Fitting a nanobody to a helical Cx9C domain

The target, an IMS import disulfide relay-system CHCH-CHCH-like Cx9C domain-containing protein from Saccharomycetales, poses a problem of mixed chemistry. Its largely helical site sets nonpolar side chains beside charged ones, so a binder must cover the former without stripping the latter of water or partners.

Target sequence: MDQTKPGFLDQFLLEDISRHCPHQFLSFHQCMTLPQPDPNQCFQQQVDLTKCIKTSVPSFAKIQNECFGKMQAYEACLKMNKSNTKSCSHELQNLRNCAFGTIDK

Starting nanobody (VHH): DVQLVESGGGLVQAGGSLRLSCAASGFTYGDSIGYWGRQAPGKGREWVSGIILGTGLTAYASSVKGRFTISRDNAKNTLYLQMNNLKPEDTALYYCARTQYYFDFGIFTPIIHWGQGTQVTVSS

This is the structural model for those sequences.
Amino acid sequence: MDQTKPGFLDQFLLEDISRHCPHQFLSFHQCMTLPQPDPNQCFQQQVDLTKCIKTSVPSFAKIQNECFGKMQAYEACLKMNKSNTKSCSHELQNLRNCAFGTIDK
Amino acid sequence: DVQLVESGGGLVQAGGSLRLSCAASGFTYGDSIGYWGRQAPGKGREWVSGIILGTGLTAYASSVKGRFTISRDNAKNTLYLQMNNLKPEDTALYYCARTQYYFDFGIFTPIIHWGQGTQVTVSS
């Protein structure tokens, strides 16, 4: 599977995020496009955006509700594999598939 | 086949104005932010201005705020940069960019597509 290619799920979520968290999203983007960004340079902007997504984005809330088990499995895998998060690609794909089904309705 | 084609650059006297255009094609999903960057000779890339394509929310670098205006025409899939009160310090290769994002439920992974650029030269 081509995990580097955005699809309908990504577009739908980004539109909803940009509608409900526009300032946090643009601030994150601006930080991420600075020359030679340190991976930790945009940590605060990412935290702010994540908080806004979790509290204010309806499509994300719907995915959390309808895909709760798969989200828990992914989060648990990440906790178990902090040094190798790519080992959780199966759990991520399961979550993305559930989310796509939720949005495609 | 993402393609970005800039136009509108040229030579202009200080205090003058230019309007840059960037026509985009080939995007399907994840394209939510358009922006302009610039690169002066011997310097790194500088972010100039960005716009959320769906909402129209804009942001500007402090060095251009009040002088430059970013806009878009979604029907033409075109991004614009109106540059007023130009200064010699604005001399640079100006390029547009579009960013697609892949979302993994915690982190956005950006995929950035750049144009070839259009030269703006501001003489005193």

All structures and outcomes here are computed, not measured. Numbering is sequential along each chain, rather than by an antibody scheme. Changed positions always belong to the binder, whose binding loops are CDR1, CDR2 and CDR3. Each variant is made from and compared with the template, the best design so far.

1. What happens with F to T at position 105 and F to A at position 108, both in CDR3?

Result: The predicted effect is strongly negative. In the template, F105 nestles among target L13, F60, I63 and L95, and F108 among target L14, I17, F28 and L49. The variant cannot be placed reliably, probably because small side chains leave these nonpolar pockets unfilled.

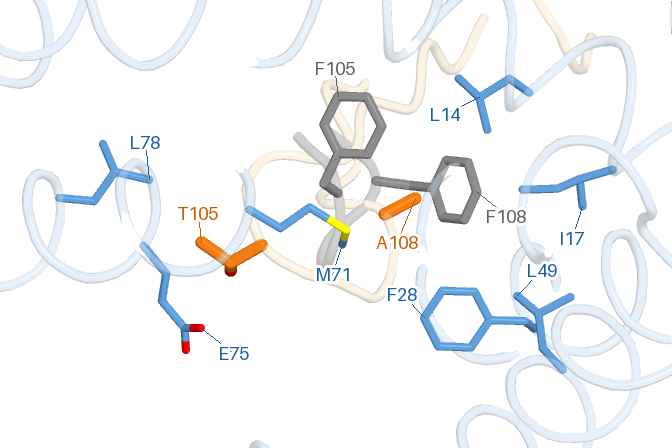
F to T at position 105 and F to A at position 108, old side chains gray and new orange, with target L14, I17, F28 and M71 in blue. Throughout, dashed lines are the polar contacts of just the one model drawn; some don't hold up in repeat predictions, and the text doesn't count them.

2. How does the binder respond to T to V at position 58 (CDR2), with Y to H at position 102 and F to L at position 103 (CDR3)?

Result: The modelled interaction gets weaker. Position 58 only grazes target L26 either way. Binder H102 trades a hydrogen bond to target R96 for others to Q3 and D10. Binder L103 keeps target L13 but loses F60 and the backbone bonds to D10 and R96, suggesting a less securely seated loop.

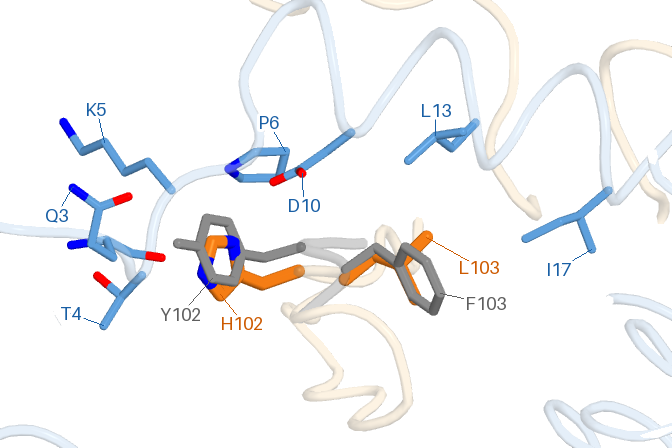
Y to H at position 102 and F to L at position 103, with target Q3, D10 and L13.

3. What follows from L to M at position 57 (CDR2) and F to M at position 105?

Result: The pair is heavily disfavored by the calculation, and no dependable pose emerges. The template's L57 rests on target P22, H23 and L26. Both replacements remain nonpolar, so shape may matter as well as hydrophobicity.

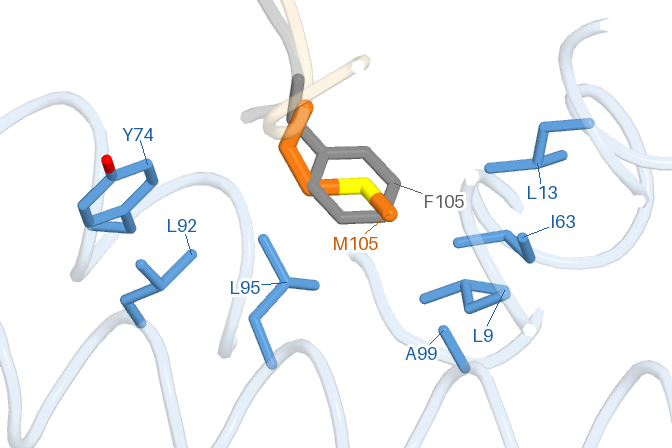
F to M at position 105, with target L13, I63 and L95.

4. What about Y to H at position 35 (CDR1) and D to M at position 104 (CDR3)?

Result: This is computed to be unfavorable. The template's Y35 lies against target H29 and T33, while its D104 backbone hydrogen-bonds to target Y74. The variant's placement is uncertain, leaving the cause unresolved.

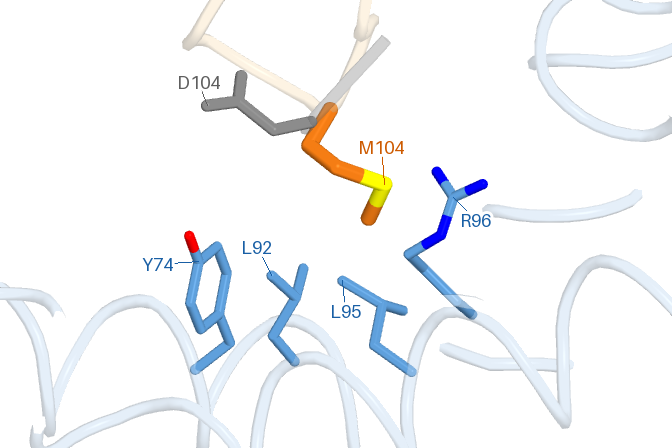
D to M at position 104, with target Y74, L92 and R96.

5. How do Y to R at position 29 (CDR1) and Y to H at position 102 fare?

Result: The prediction is essentially unchanged, and the template stays. Binder R29 gives up tyrosine's contacts with target G7, F8 and Q11, and binder H102 hydrogen-bonds to target D10 instead of R96. New CDR3 packing against target Y74 and T85 may compensate.

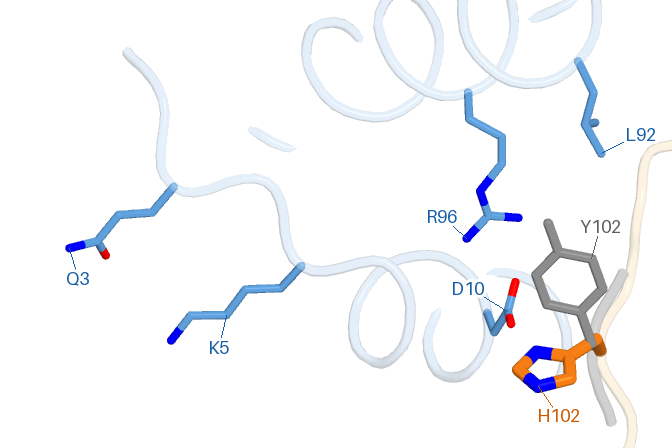
Y to H at position 102, with target D10 and R96.

6. What comes of G to K at position 30 (CDR1) and I to S at position 52 (CDR2)?

Result: The predicted effect is negative, with no trustworthy pose. The template's G30 backbone hydrogen-bonds to target Q11, and its I52 covers target P22 and L26. Losing either glycine's flexibility or isoleucine's nonpolar surface could be responsible.

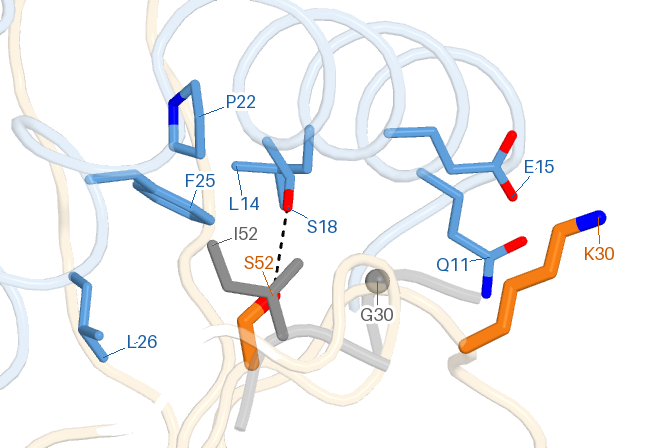
G to K at position 30 and I to S at position 52, with target Q11, P22 and L26.

7. What happens with F to H at position 105 and F to S at position 108?

Result: The calculation disfavors the variant and finds no settled pose. Histidine keeps a ring, but both replacements are polar and presumably ill suited to the pockets around target F60 and F28 that the phenylalanines fill.

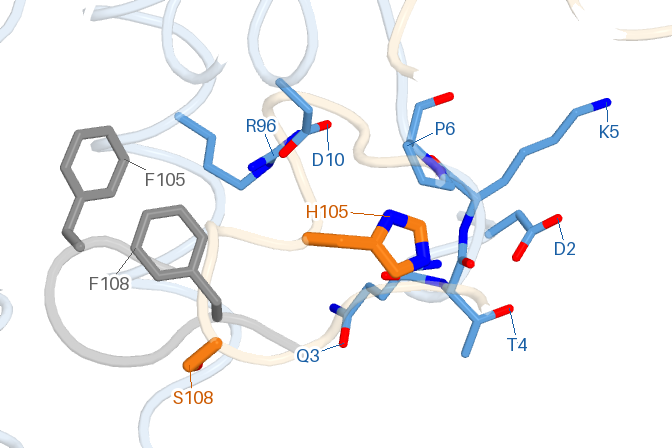
F to H at position 105 and F to S at position 108, laid onto the template's pose, with target P6, D10 and R96.

8. What is the effect of S to I at position 32 (CDR1) and G to V at position 54 (CDR2)?

Result: The modelled interaction gets stronger, and this becomes the template. Binder I32 presses against target L14 and F25, which serine hardly reaches. Binder V54 brushes target E15, S18 and R19, where glycine has no lasting contact. Added nonpolar burial plausibly explains the pair's gain.

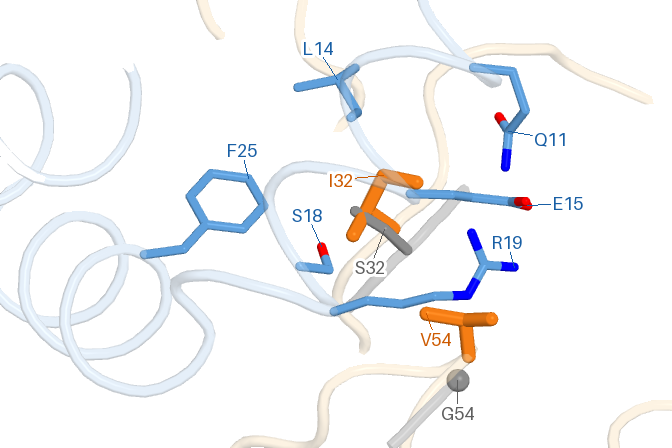
S to I at position 32 and G to V at position 54, with target L14, R19 and F25.

9. How do Y to F at position 102 and F to S at position 103 compare?

Result: They are computed to be unfavorable. In this template Y102 lies along target T4, K5 and P6, whereas phenylalanine only skims D10. Serine forfeits binder F103's packing with target L13, L14, I17, I53 and F60, probably the greater cost.

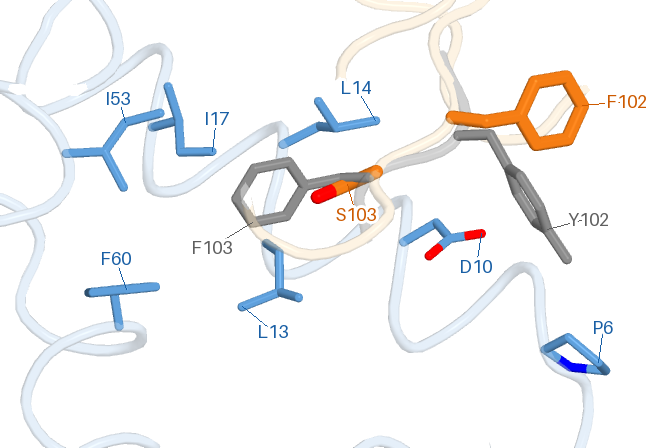
Y to F at position 102 and F to S at position 103, with target D10, L13 and F60.

10. What about I to L at position 32 and F to I at position 105?

Result: The modelled interaction gets much weaker, and the pose is undetermined. Leucine may fit target L14 and F25 differently, and branched isoleucine may fail to replace a flat ring between target F60 and L95.

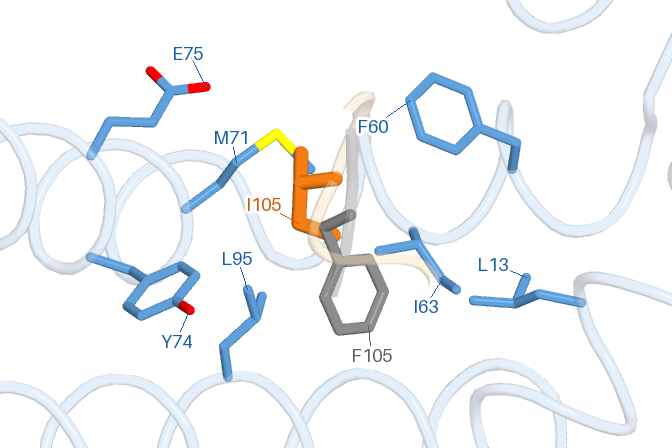
F to I at position 105, with target F60, I63 and L95.

11. What follows from G to M at position 34 (CDR1) and Y to E at position 102?

Result: The predicted effect is positive, and both changes are carried forward. Position 34 has no persistent target contact before or after, and binder E102 leaves target T4, K5 and P6 to graze D10. The benefit may be indirect: binder W47 and T99 gain contacts with target H29, and binder V54 with target R19.

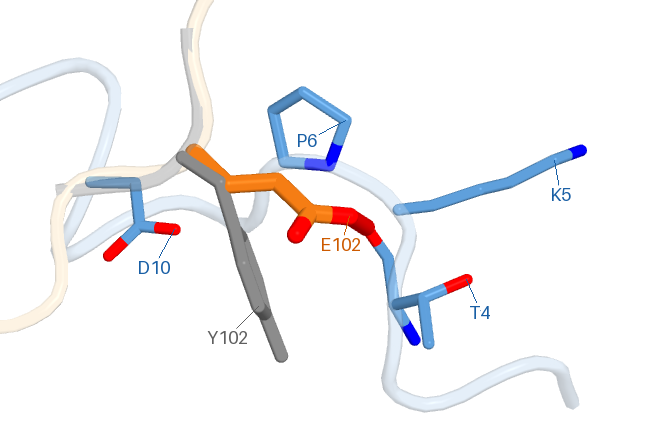
Y to E at position 102, with target T4, K5, P6 and D10.

12. How does the binder respond to D to Y at position 31 (CDR1) and L to A at position 57?

Result: The variant is disfavored by the calculation. Position 31 scarcely meets target Q11 either way, while alanine surrenders most of leucine's contact with target P22, H23 and L26. Binder W47's hydrogen bond and T99's packing with target H29 also vanish, which may contribute.

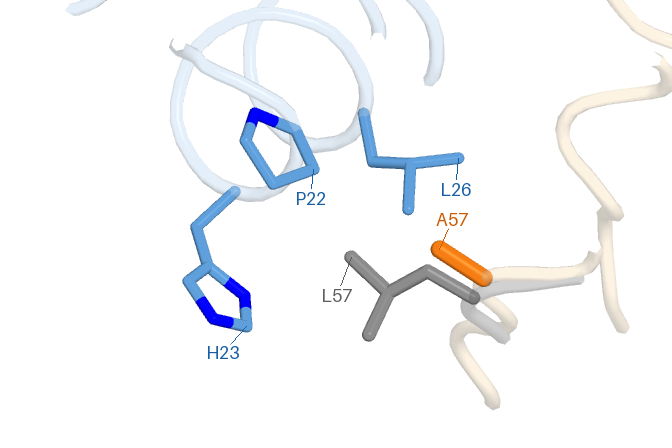
L to A at position 57, with target P22, H23 and L26.

13. What comes of Y to E at position 29, I to P at position 32 and E to T at position 102?

Result: The combination is computed to be very unfavorable. Binder E29 loses target F8, and binder T102 finds no regular partner. Binder P32 keeps target F25 but loses L14, and proline's constrained backbone might also distort CDR1.

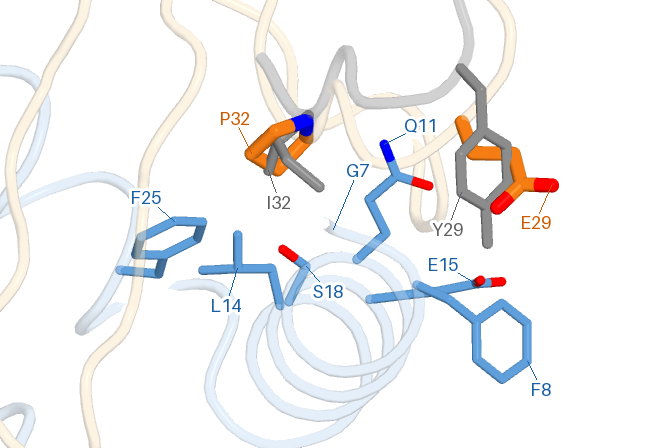
Y to E at position 29 and I to P at position 32, with target F8, L14 and F25.

14. What happens with I to W at position 32 and Y to R at position 101 (CDR3)?

Result: The predicted effect is sharply negative, without a reliable pose. The template's I32 and Y101 share target L14 and F25, and the tyrosine hydrogen-bonds to target H29. Tryptophan may crowd this nonpolar patch, while arginine would bring charge into it.

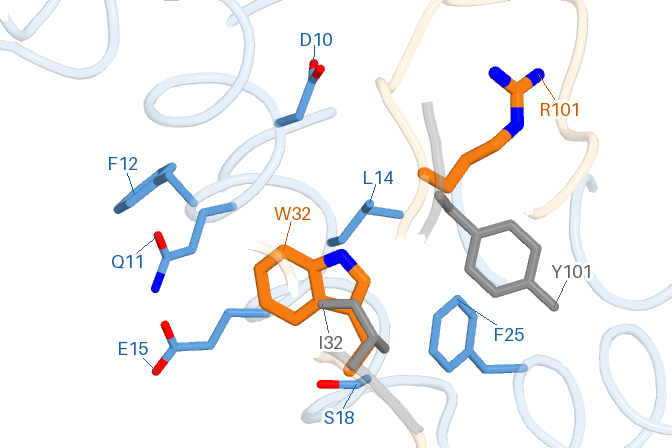
I to W at position 32 and Y to R at position 101, with target L14 and F25.

15. How do V to I at position 54 and E to T at position 102 fare?

Result: The modelled interaction holds about level, so neither is kept. Binder I54 extends beyond target R19 to E15 and S18, and binder T102 meets target P6 and D10. Binder T99 loses target H29, perhaps offsetting these additions.

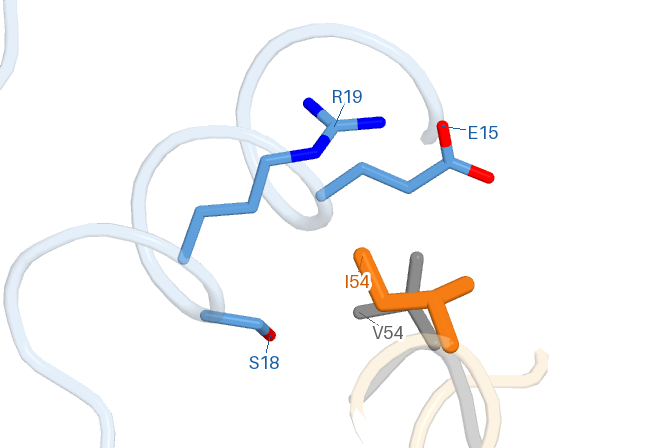
V to I at position 54, with target E15, S18 and R19.

16. What is the effect of V to E at position 54, F to L at position 105 and F to I at position 108?

Result: The calculation strongly disfavors them. Binder E54 forms a salt bridge with target R19 but approaches the like-charged E15. Of the phenylalanines' pockets, leucine retains only target L95 and isoleucine only target F28, suggesting that these aliphatic groups lack the rings' reach.

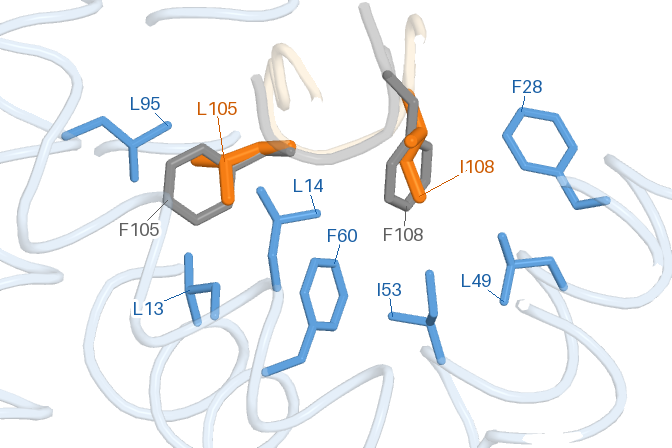
F to L at position 105 and F to I at position 108, with target F28, F60 and L95.

17. What about Y to W at position 29 and P to Y at position 110 (CDR3)?

Result: The modelled interaction gets weaker. Binder W29 adds target G7 to F8 and Q11, and binder Y110 keeps target M32 while adding a hydrogen bond to its backbone. These gains do not explain the outcome, though losses elsewhere might: binder V54 leaves target R19, and binder F103 leaves target L13.

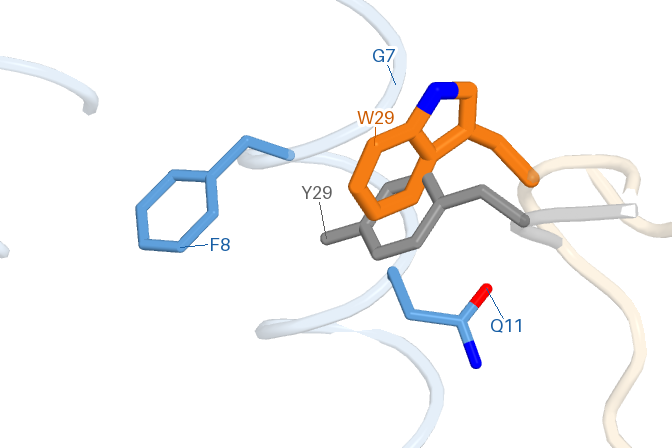
Y to W at position 29, with the template laid onto the new pose, and target G7, F8 and Q11.

18. What follows from I to Y at position 52, E to K at position 102 and F to W at position 103?

Result: The predicted effect is roughly neutral, and the template stands. Binder Y52 hydrogen-bonds to the backbone of target P22 and L26, which isoleucine simply covers. Binder W103 keeps much of phenylalanine's packing and adds backbone bonds to target D10 and R96. Binder K102 gains a bond to target Q3 but nears the positive R96, a possible counterweight.

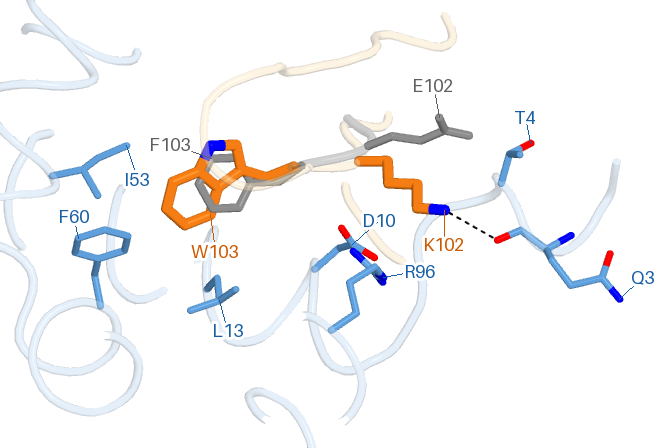
E to K at position 102 and F to W at position 103, with target D10, F60 and R96.

19. How does the binder respond to Y to E at position 29, V to I at position 54 and L to A at position 57?

Result: The combination is favored by the calculation and becomes the template. Binder E29 releases target F8 and Q11, and binder A57 only skims target P22 and L26. However, binder I54 spans target E15, S18 and R19, and binder I33 and I52 gain packing nearby. Each change also appears in a neutral or disfavored variant, so context seems to matter.

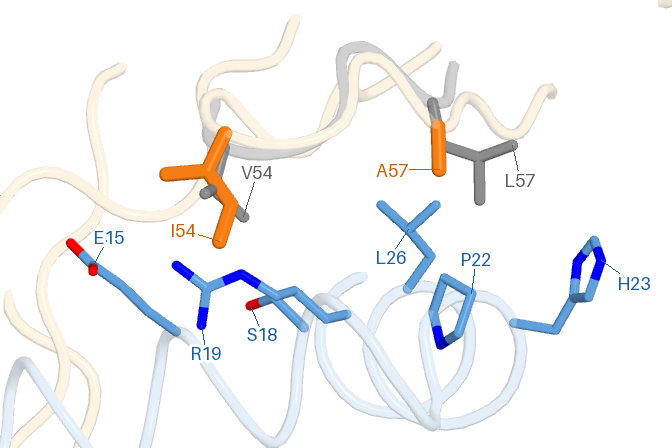
V to I at position 54 and L to A at position 57, with target E15, R19, P22 and L26.

Variant 19 is the best design overall, and the calculation favors it greatly over the start. It carries E29, I32, M34, I54, A57 and E102, and its interface is predicted with confidence.

Final sequence: DVQLVESGGGLVQAGGSLRLSCAASGFTEGDIIMYWGRQAPGKGREWVSGIILITGATAYASSVKGRFTISRDNAKNTLYLQMNNLKPEDTALYYCARTQYEFDFGIFTPIIHWGQGTQVTVSS

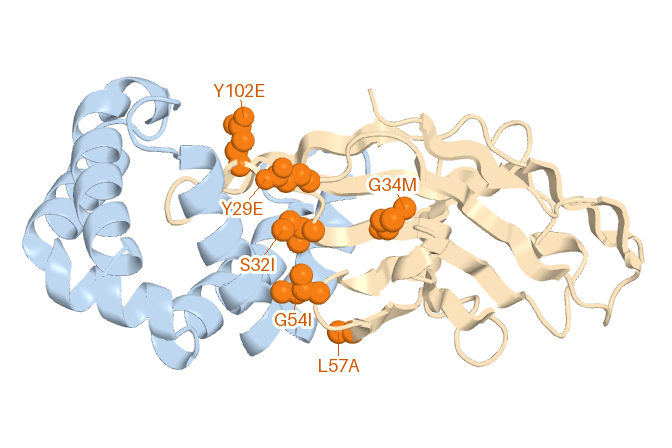
The final complex, target pale blue and binder pale orange, with side chains that differ from the start as orange spheres.

The predictions favor a binder that sets CDR3 aromatic rings among the target's nonpolar helical residues. Binder F105 fills the pocket around target F60, I63 and L95, and binder F108 the one around target I17, F28 and L49. Every variant replacing F105, with or without F108, is disfavored, although none changes it alone. Position 103 also appears to want an aromatic, F or W, against target L13 and I17.

Around that core, the predictions favor medium-sized nonpolar side chains: binder I32 beside target L14 and F25, and binder I33, I52 and I54 along the target's surface from E15 to H29. Binder Y35, W47 and Y101 add aromatic cover, while positions 29 and 102 accept varied chemistry. The calculations argue against smaller, polar or aliphatic replacements for the CDR3 phenylalanines and, less directly, against L, P or W at position 32. Extra contacts at the rim do not by themselves ensure stronger predicted binding.